# Antibody substitutions against a putative transcriptional regulator

The site on this putative transcriptional regulator posed a problem of mixed chemistry. Small nonpolar patches and exposed backbone lay among acidic and basic side chains, so a binder had to cover the greasy parts without leaving buried charges unpaired.

Target sequence: MNANLAPKKLRVRASVLDQARRLCGFTSDEQLGAELGLSSTTVRNLRHGRTSPTLITALKISRLAGVPIEGLIVEQADESAPAA

Starting antibody Fv: VH: QVQLVQSGGEVKKPGASVKVSCKASGYTFTYSAISWVRQAPGQGLEWMGWILLRNGVANYEQKFQGRVTMTTDTSTGTAYMELRSLTSDDTAVYYCARSFYKLVNGQPELQGQVWGQGTTVTVSS VL: DIQLTQSPDSLAVSLGERATINCKSSQSLLDDDTGEEKLAWYQQKPGQPPKLLIYWASIRLSGVPDRFSGSGSGTDFTLTISSLQAEDVAVYYCQQFHDDPQTFGGGTKVDIK

Predicted complex (target, then binder):
Amino acid sequence: MNANLAPKKLRVRASVLDQARRLCGFTSDEQLGAELGLSSTTVRNLRHGRTSPTLITALKISRLAGVPIEGLIVEQADESAPAA
Amino acid sequence: QVQLVQSGGEVKKPGASVKVSCKASGYTFTYSAISWVRQAPGQGLEWMGWILLRNGVANYEQKFQGRVTMTTDTSTGTAYMELRSLTSDDTAVYYCARSFYKLVNGQPELQGQVWGQGTTVTVSS
Amino acid sequence: DIQLTQSPDSLAVSLGERATINCKSSQSLLDDDTGEEKLAWYQQKPGQPPKLLIYWASIRLSGVPDRFSGSGSGTDFTLTISSLQAEDVAVYYCQQFHDDPQTFGGGTKVDIK
Repeated sequence: MNANLAPKKLRVRASVLDQARRLCGFTSDEQLGAELGLSSTTVRNLRHGRTSPTLITALKISRLAGVPIEGLIVEQADESAPAA
Repeated sequence: QVQLVQSGGEVKKPGASVKVSCKASGYTFTYSAISWVRQAPGQGLEWMGWILLRNGVANYEQKFQGRVTMTTDTSTGTAYMELRSLTSDDTAVYYCARSFYKLVNGQPELQGQVWGQGTTVTVSS
Repeated sequence: DIQLTQSPDSLAVSLGERATINCKSSQSLLDDDTGEEKLAWYQQKPGQPPKLLIYWASIRLSGVPDRFSGSGSGTDFTLTISSLQAEDVAVYYCQQFHDDPQTFGGGTKVDIK
């Protein structure tokens, strides 16, 4: 049975971003963003589930946090999707 | 037994430059920010900026913009701070520092903060 | 820029008595994203680099004696040494790492009375 017939948005777990920041000894999203090649605004958007990561960004976060990709990604319904 | 080892003290004339090194020894940190902090004789601590060891991206305190360059050598795990156009107000001990975490019961816990031993820079005529 | 004001500038306390150091920030140090208070406390003895005691305002670093405690939130923070020992004679600094440029308080010299 195919329980997931519609695609869902993939998001980064906020706690994994916090773990990446802490394990690297970073004190800010500016430092985390500089390591990821992202602005602090982009990091904040990822943290709050506003945007999906690229595959490259997800791989970088996985390495920094010491968490496999399946442990850092969550499925979310697209909040902008029309009502069914 | 993580250490940050800094280069030796220097005496400089006004207008010269100084370049201080900071090398990690013991446990190697692949992803790290190195902070630079200075302390003038009898004075408090002054933050100068940070640099990321892996990619060399840096952020400087505004008063040092244009006079400071921070760099890294990733092959040796060494950070550098160069301060140009020295004046007597730059006489200080210069420190590098970093924090490190480990997972403890699945949660990040700060295990320590390591400071270099300090590099004394004296600017006199 | 965030300014930190420490008080007092110096403090003399009898051995075994309580020492209290205050740090006031010109802006809130609460990280709205993580809920962390971005303040640290350091001890510095002559000729040595600073030593981190407390981070996130109240979390004691492993290996720091439990007579050291940090408290406070927002803009008002306190370092308390519940029973001053001879080895606690030092200068103490607060540091904010909420915003770049990171800044330190002016320091509080603690002596035995």

Every structure and every change in binding described here was predicted, and none was measured. The prefixes H: and L: mark the antibody's heavy and light chains, numbered sequentially along each, and residues without a prefix belong to the target. Each step was made on the template, meaning the best design up to that point.

## H:Y101->L

H:Y101, in CDR-H3, lay against R22, L23 and G25. H:Y101->L vs. the template: weaker predicted binding. The variant could not be placed reliably, so its contacts were unknown. Leucine may have lacked the reach to span this stretch. The template stayed.

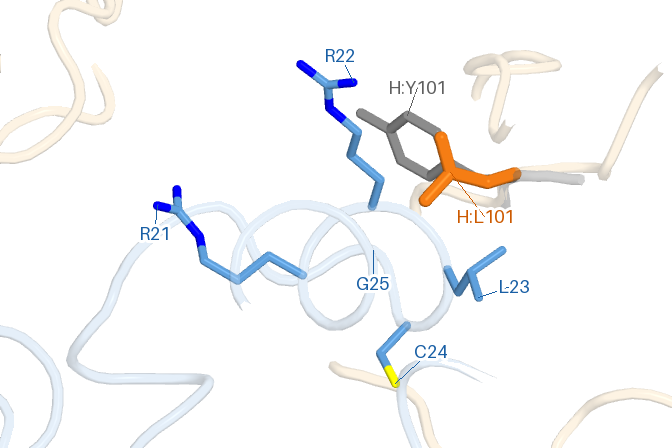
H:Y101->L near R22, L23 and G25, with the old side chain gray, the new one orange and the target's residues blue. These views use one predicted model apiece and draw its polar contacts as dashes; the text goes by what most predictions agree on, which may be fewer bonds.

## H:Y101->R + L:K38->Y + L:D100->N

Besides H:Y101, this step changed L:K38 in CDR-L1, which hydrogen-bonded to the T27 backbone but sat near the like charge of R21. L:D100, in CDR-L3, had no lasting contact. Status of the trio: predicted affinity greatly diminished, and the template kept. No dependable pose emerged, and the loss could not be assigned to one substitution.

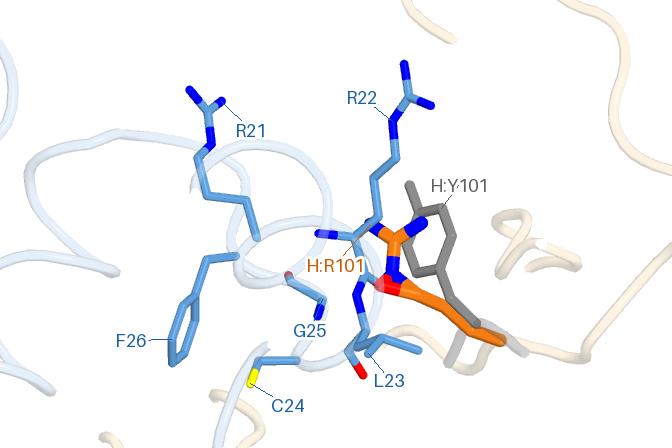
H:Y101->R beside the target stretch from R21 to F26.

## H:Y31->N + H:S99->V + H:Y101->R

H:Y31, in CDR-H1, packed against C24, E35 and L64. In CDR-H3, H:S99 grazed G25 and H:Y101 covered R22, L23 and G25. The short version: likely much worse binding, so nothing was carried forward. The binding geometry was unresolved, though losing both aromatic rings plausibly gave up too much packing.

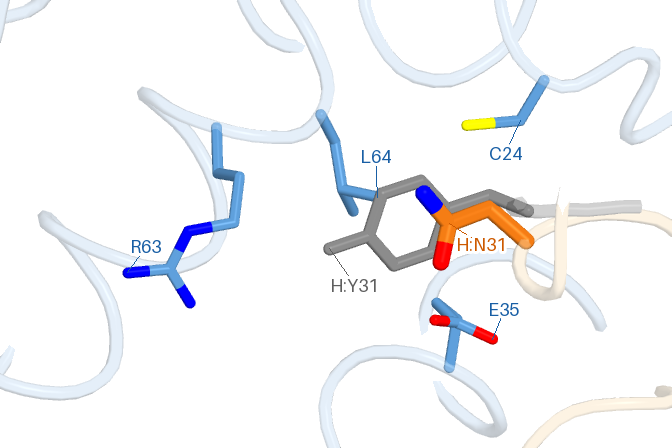
H:Y31->N near C24, E35, R63 and L64.

## H:N55->M + L:D32->E + L:K38->Y

H:N55, in CDR-H2, hydrogen-bonded to the A34 backbone, as L:K38 did to that of T27. L:D32, in CDR-L1, had no regular partner. This set was expected to weaken the complex greatly and was dropped. Its pose was uncertain. Methionine cannot donate asparagine's side-chain hydrogen bond, which was one possible cost.

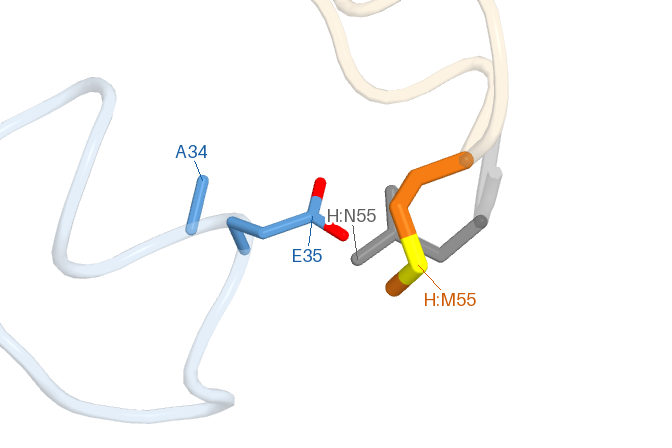
H:N55->M beside A34 and E35.

## H:Y31->N + H:Y101->R + L:K38->Y

The original tyrosines covered C24, E35 and L64 (H:Y31) and R22, L23 and G25 (H:Y101), while the lysine bonded to T27. This combination tended to worsen modelled binding severely, and the template stood. No trustworthy structure was available to explain it, although three contacting side chains had been replaced at once.

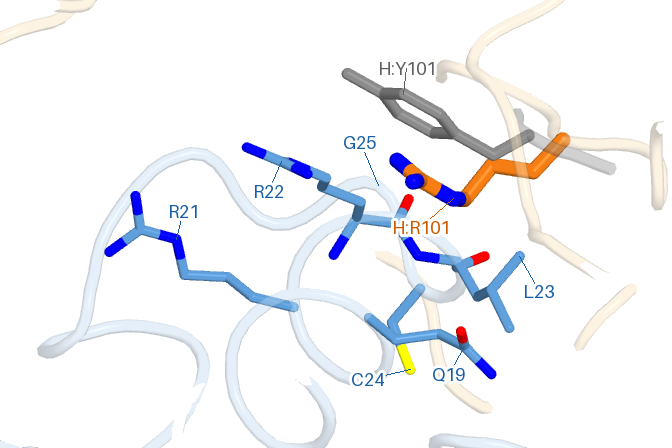
H:Y101->R near R22, L23 and G25, with the variant laid onto the earlier design's pose.

## L:D33->N

L:D33, in CDR-L1, rested on R47 and hydrogen-bonded to H48, close to the like charge of D29. L:D33->N vs. the template: much weaker in the prediction, and not kept. The new contacts could not be established. Asparagine keeps the shape but removes the charge, suggesting that attraction to the basic neighbours outweighed repulsion from D29.

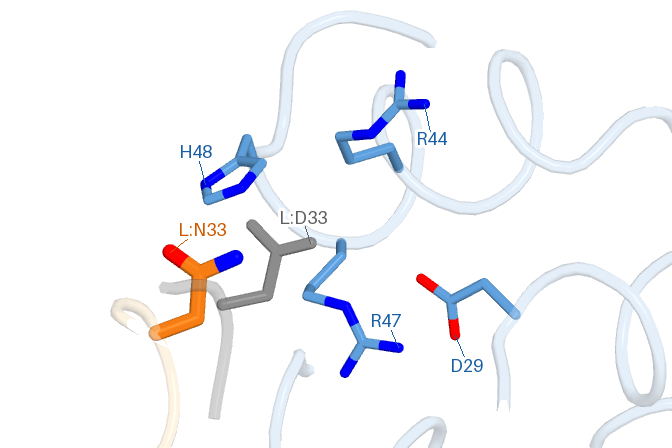
L:D33->N among D29, R44, R47 and H48.

## H:Y31->F + H:R54->K + H:N55->I

H:Y31 touched C24, E35 and L64. In CDR-H2, H:R54 formed a salt bridge with E35 and bonded to its backbone, while H:N55 bonded to the A34 backbone. Status of these substitutions: computed affinity far below the template's, so they were discarded. The pose was unreliable. Each substitution reduced hydrogen-bonding capacity, which may have loosened the hold around A34 and E35.

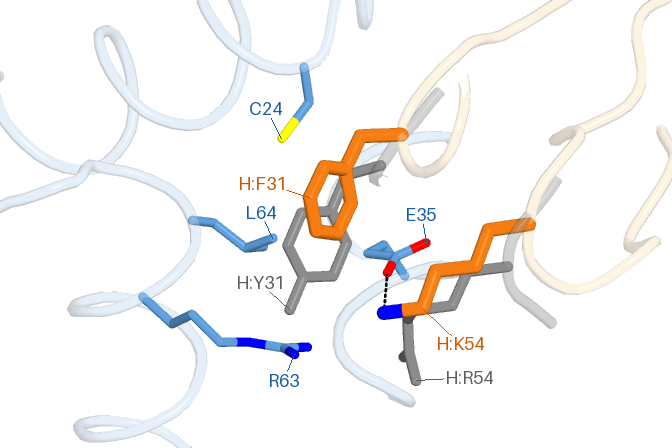
H:Y31->F + H:R54->K near C24, E35, R63 and L64.

## H:Y31->L + H:L103->E + H:P108->R

H:Y31 lay on C24, E35 and L64. In CDR-H3, H:L103 touched L23, and H:P108 touched Q19, R22 and L23. The short version: likely far worse binding, with the template unchanged. No clear pose was found. Charged side chains would be poor partners for L23, and removing proline could have loosened the loop, but neither effect was isolated.

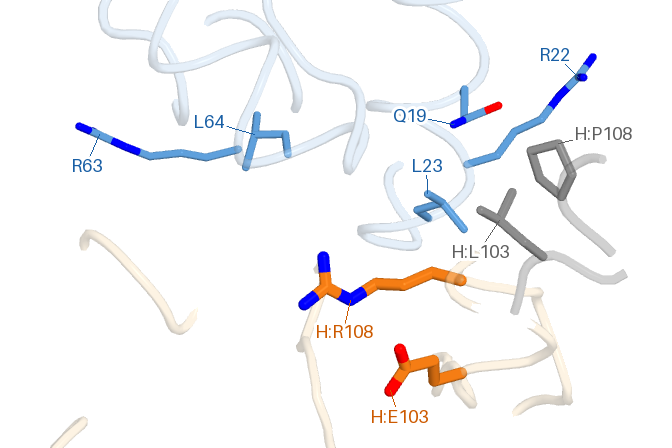
H:P108->R + H:L103->E near Q19, R22 and L23, with the variant laid onto the earlier design's pose.

## L:D33->Q

L:D33 again started against R47, with its hydrogen bond to H48. Glutamine here was expected to weaken the complex sharply and was not retained. Its placement remained uncertain. Neutral amides of two lengths had now fared badly, supporting the inference that the negative charge mattered.

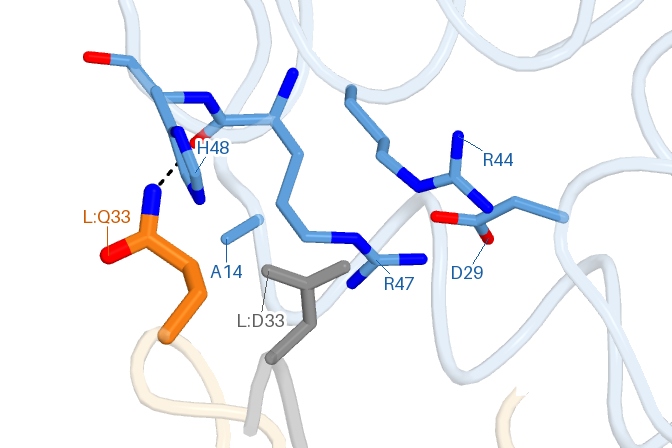
L:D33->Q near D29, R44, R47 and H48.

## H:R54->A + L:K38->E + L:W56->I

H:R54 paired with E35, L:K38 bonded to T27 near R21, and L:W56, in CDR-L2, packed against R22. This set tended to worsen predicted binding, so the template remained. Without a credible pose the cause was unclear. Any benefit from an acid near R21 may have been outweighed by losing the salt bridge and the broad indole ring.

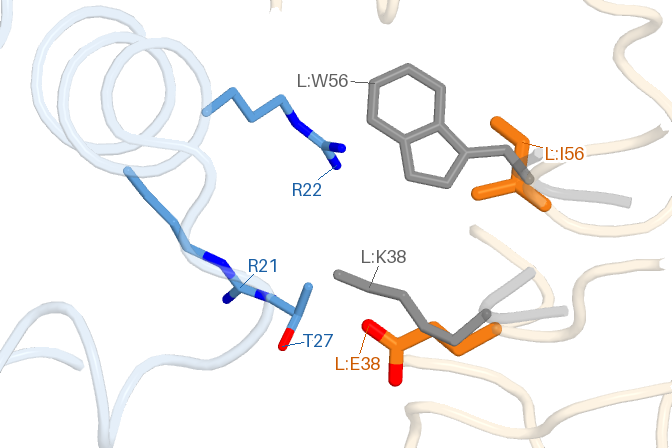
L:K38->E + L:W56->I near R21, R22 and T27.

## H:A33->V

H:A33, in CDR-H1, sat against F26. H:A33->V vs. the template: about equivalent in predicted binding. Valine kept F26 and also reached Q31, while the hydrogen bond from L:Q102 to T27 disappeared. The position apparently had room for a branched side chain, but gain and loss may have cancelled. Alanine stayed.

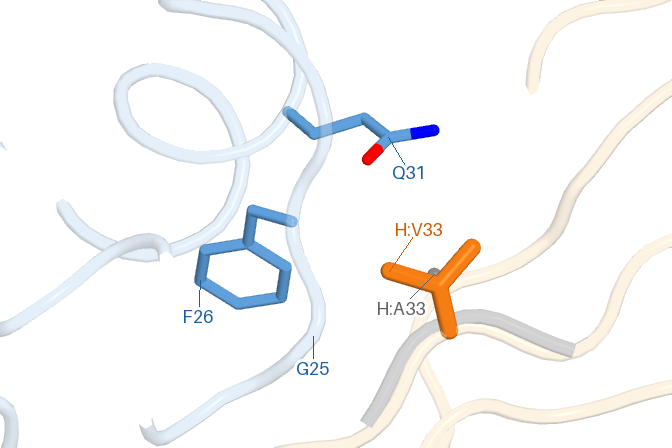
H:A33->V beside G25, F26 and Q31.

## H:N55->F + H:Y101->R + L:W56->F

H:N55 bonded to the A34 backbone, H:Y101 spanned R22, L23 and G25, and L:W56 leaned on R22. Status of this group: predicted affinity steeply diminished, and none of it kept. The pose was again unresolved. Every nonpolar replacement of H:N55 had accompanied a large loss, consistent with a useful hydrogen bond, though always alongside other changes.

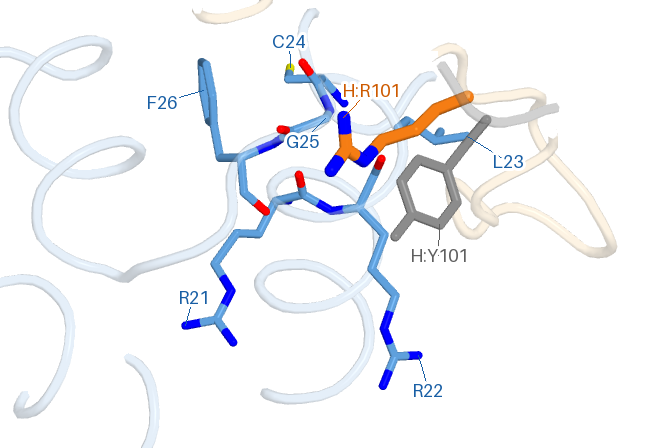
H:Y101->R near R21 to F26, with the variant laid onto the earlier design's pose.

## H:S99->V + H:Y101->R + L:D100->N

H:S99 only brushed G25, H:Y101 lay on R22, L23 and G25, and L:D100 had no consistent partner. The short version: likely better binding, and this design became the template.

H:V99 packed against C24 and G25. H:R101 touched L23 and hydrogen-bonded to the backbone of R63 and L64, while L:N100 came just within reach of E30. Nearby, H:F29 and H:S32 engaged C24 as H:Y31 left it, H:P108 exchanged R22 for G66, and H:L103 lost L23.

Valine plausibly filled a gap at C24, arginine suited backbone carbonyls near a helix end, and asparagine avoided placing an acid near E30. No substitution could take sole credit. H:Y101->R had appeared in four much poorer designs, including one with each of these partners, so its effect evidently depended on context.

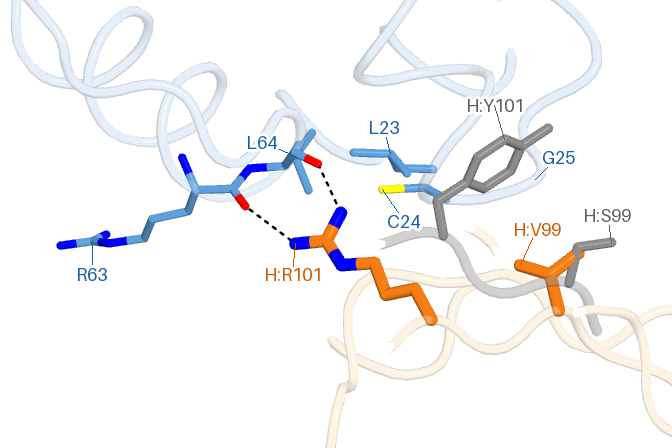
H:Y101->R + H:S99->V near L23, C24, G25, R63 and L64, with the old binder laid onto the new pose.

## L:Y55->W

L:Y55, a framework residue next to CDR-L2, packed against R22. Tryptophan was expected to strengthen the complex, and it entered the template. L:W55 lay on G25 and its neighbour L:W56 gained packing on R22, although H:S32 lost its bond to C24. Glycine leaves the backbone exposed, and the larger flat ring probably helped cover that surface.

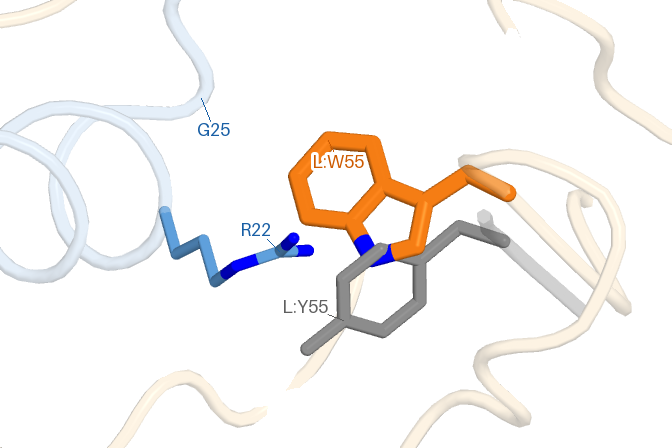
L:Y55->W beside R22 and G25.

## H:Y31->N + L:T34->S + L:K38->Y

In this template H:Y31 packed against R63 and L64. In CDR-L1, L:T34 skimmed R21 and R47, and L:K38 only grazed T27 and S28. The combination tended to worsen computed binding and was set aside.

L:S34 packed against A14 and D18 and hydrogen-bonded to D18, while L:Y38 bonded to D18 and R47. However, H:N31 scarcely reached E35, H:F29 and H:V99 left C24, and H:R101 lost its bond to R63. L:D31 also came near the like charge of D18. Losing the ring at H:31 may have cost more than the light chain gained.

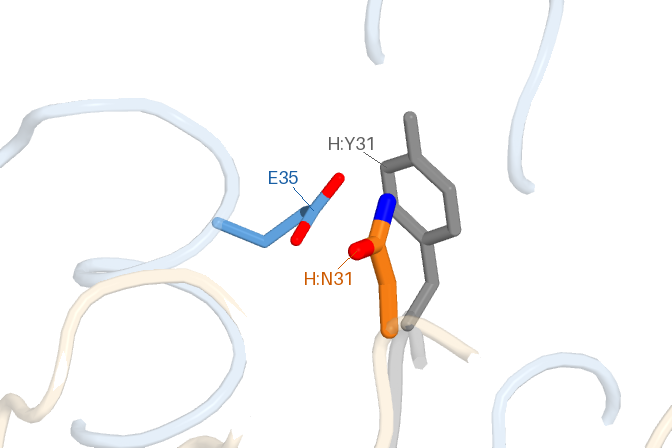
H:Y31->N near E35, with the old binder laid onto the new pose.

## L:K38->Y

L:K38 made only glancing contact with T27 and S28. L:K38->Y vs. the template: weaker predicted binding, so lysine stayed. The tyrosine hydrogen-bonded to R21, rather than to D18 and R47. H:N59 gained a bond to E30, and L:D33 gained one to H48 while leaving R44. These contacts did not readily explain the loss, but tyrosine alone was not enough.

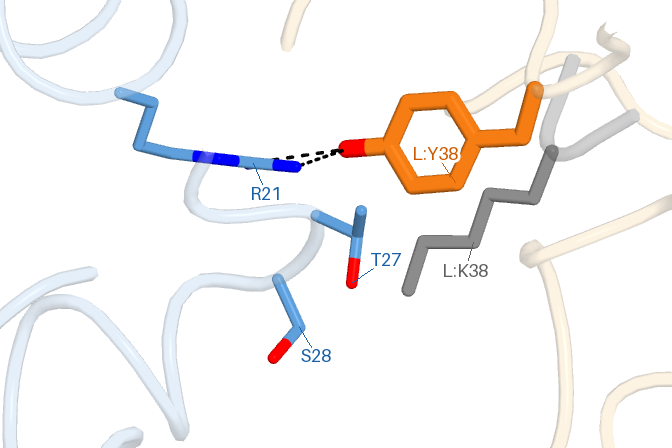
L:K38->Y near R21, T27 and S28.

## L:T34->S + L:K38->Y + L:Q102->T

L:T34 lightly touched R21 and R47, L:K38 lightly touched T27 and S28, and L:Q102, in CDR-L3, no longer had a stable contact. Status of the three together: predicted affinity improved, and all were adopted.

L:S34 packed against A14 and bonded to D18, L:Y38 bonded to both D18 and R47, and L:T102 packed against T27. H:S32 regained the C24 backbone, H:W50 gained A34 and H:L52 gained Q31, while H:R101 lost L23, R63 and L64.

Tyrosine reached D18 and R47 in both modelled designs with L:S34, so the smaller serine may have allowed that arrangement. This design differed from the earlier, weaker one with that pair both by keeping H:Y31 and by adding L:T102, and those effects could not be separated.

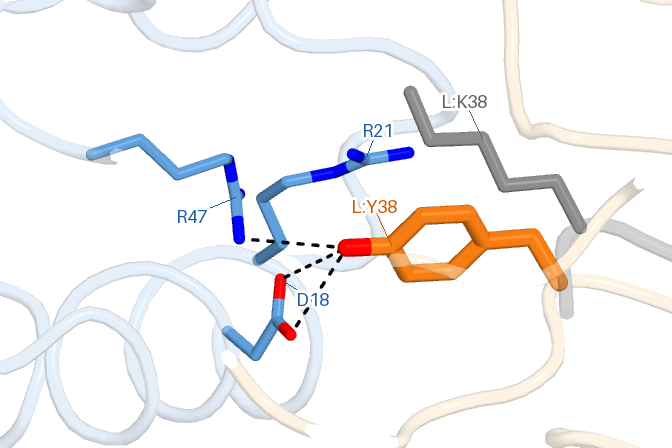
L:K38->Y among D18, R21 and R47, with the old binder laid onto the new pose.

## The resulting design

The best design carried H:S99->V + H:Y101->R + L:T34->S + L:K38->Y + L:Y55->W + L:D100->N + L:Q102->T. It was predicted to bind far better than the start, with a confidently modelled interface.

Final sequence: VH: QVQLVQSGGEVKKPGASVKVSCKASGYTFTYSAISWVRQAPGQGLEWMGWILLRNGVANYEQKFQGRVTMTTDTSTGTAYMELRSLTSDDTAVYYCARVFRKLVNGQPELQGQVWGQGTTVTVSS VL: DIQLTQSPDSLAVSLGERATINCKSSQSLLDDDSGEEYLAWYQQKPGQPPKLLIWWASIRLSGVPDRFSGSGSGTDFTLTISSLQAEDVAVYYCQQFHDNPTTFGGGTKVDIK

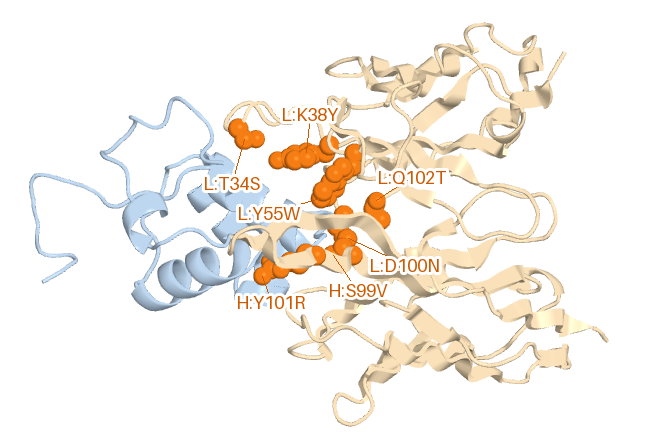
The whole final complex, with the target pale blue, the binder pale orange and the side chains that differ from the start as orange spheres.

## What the target wanted from a binder

The predictions favored nonpolar cover over the central patch: a compact branched side chain at H:99 for C24 and G25, proline at H:108 for L23, and an aromatic ring at H:31 for R63 and L64. H:W50 and H:L52 covered Q31 and A34, with H:L52 also on F26. Broad rings at L:55 and L:56 lay against R22, and L:F97 and L:T102 met T27. Of the adopted substitutions, only L:Y55->W improved the prediction on its own.

Around this patch, the models favored matched polar groups. Acids at L:31, L:33 and L:36 faced R47, H48 and R22. Hydroxyls at L:34 and L:38 met D18, and neutral amides at H:59 and L:100 met E30. H:S32 and H:N55 bonded to exposed backbone at C24 and A34. H:R101 arrived in a favorable combination but kept no steady contact, so its role remained uncertain.

The predictions argued most directly against neutralizing L:D33, putting leucine at H:101, or introducing L:Y38 by itself. With less certainty, because other substitutions came along, they also disfavored replacing H:Y31 or H:R54, making H:55 nonpolar, shrinking L:W56, and placing charges against L23.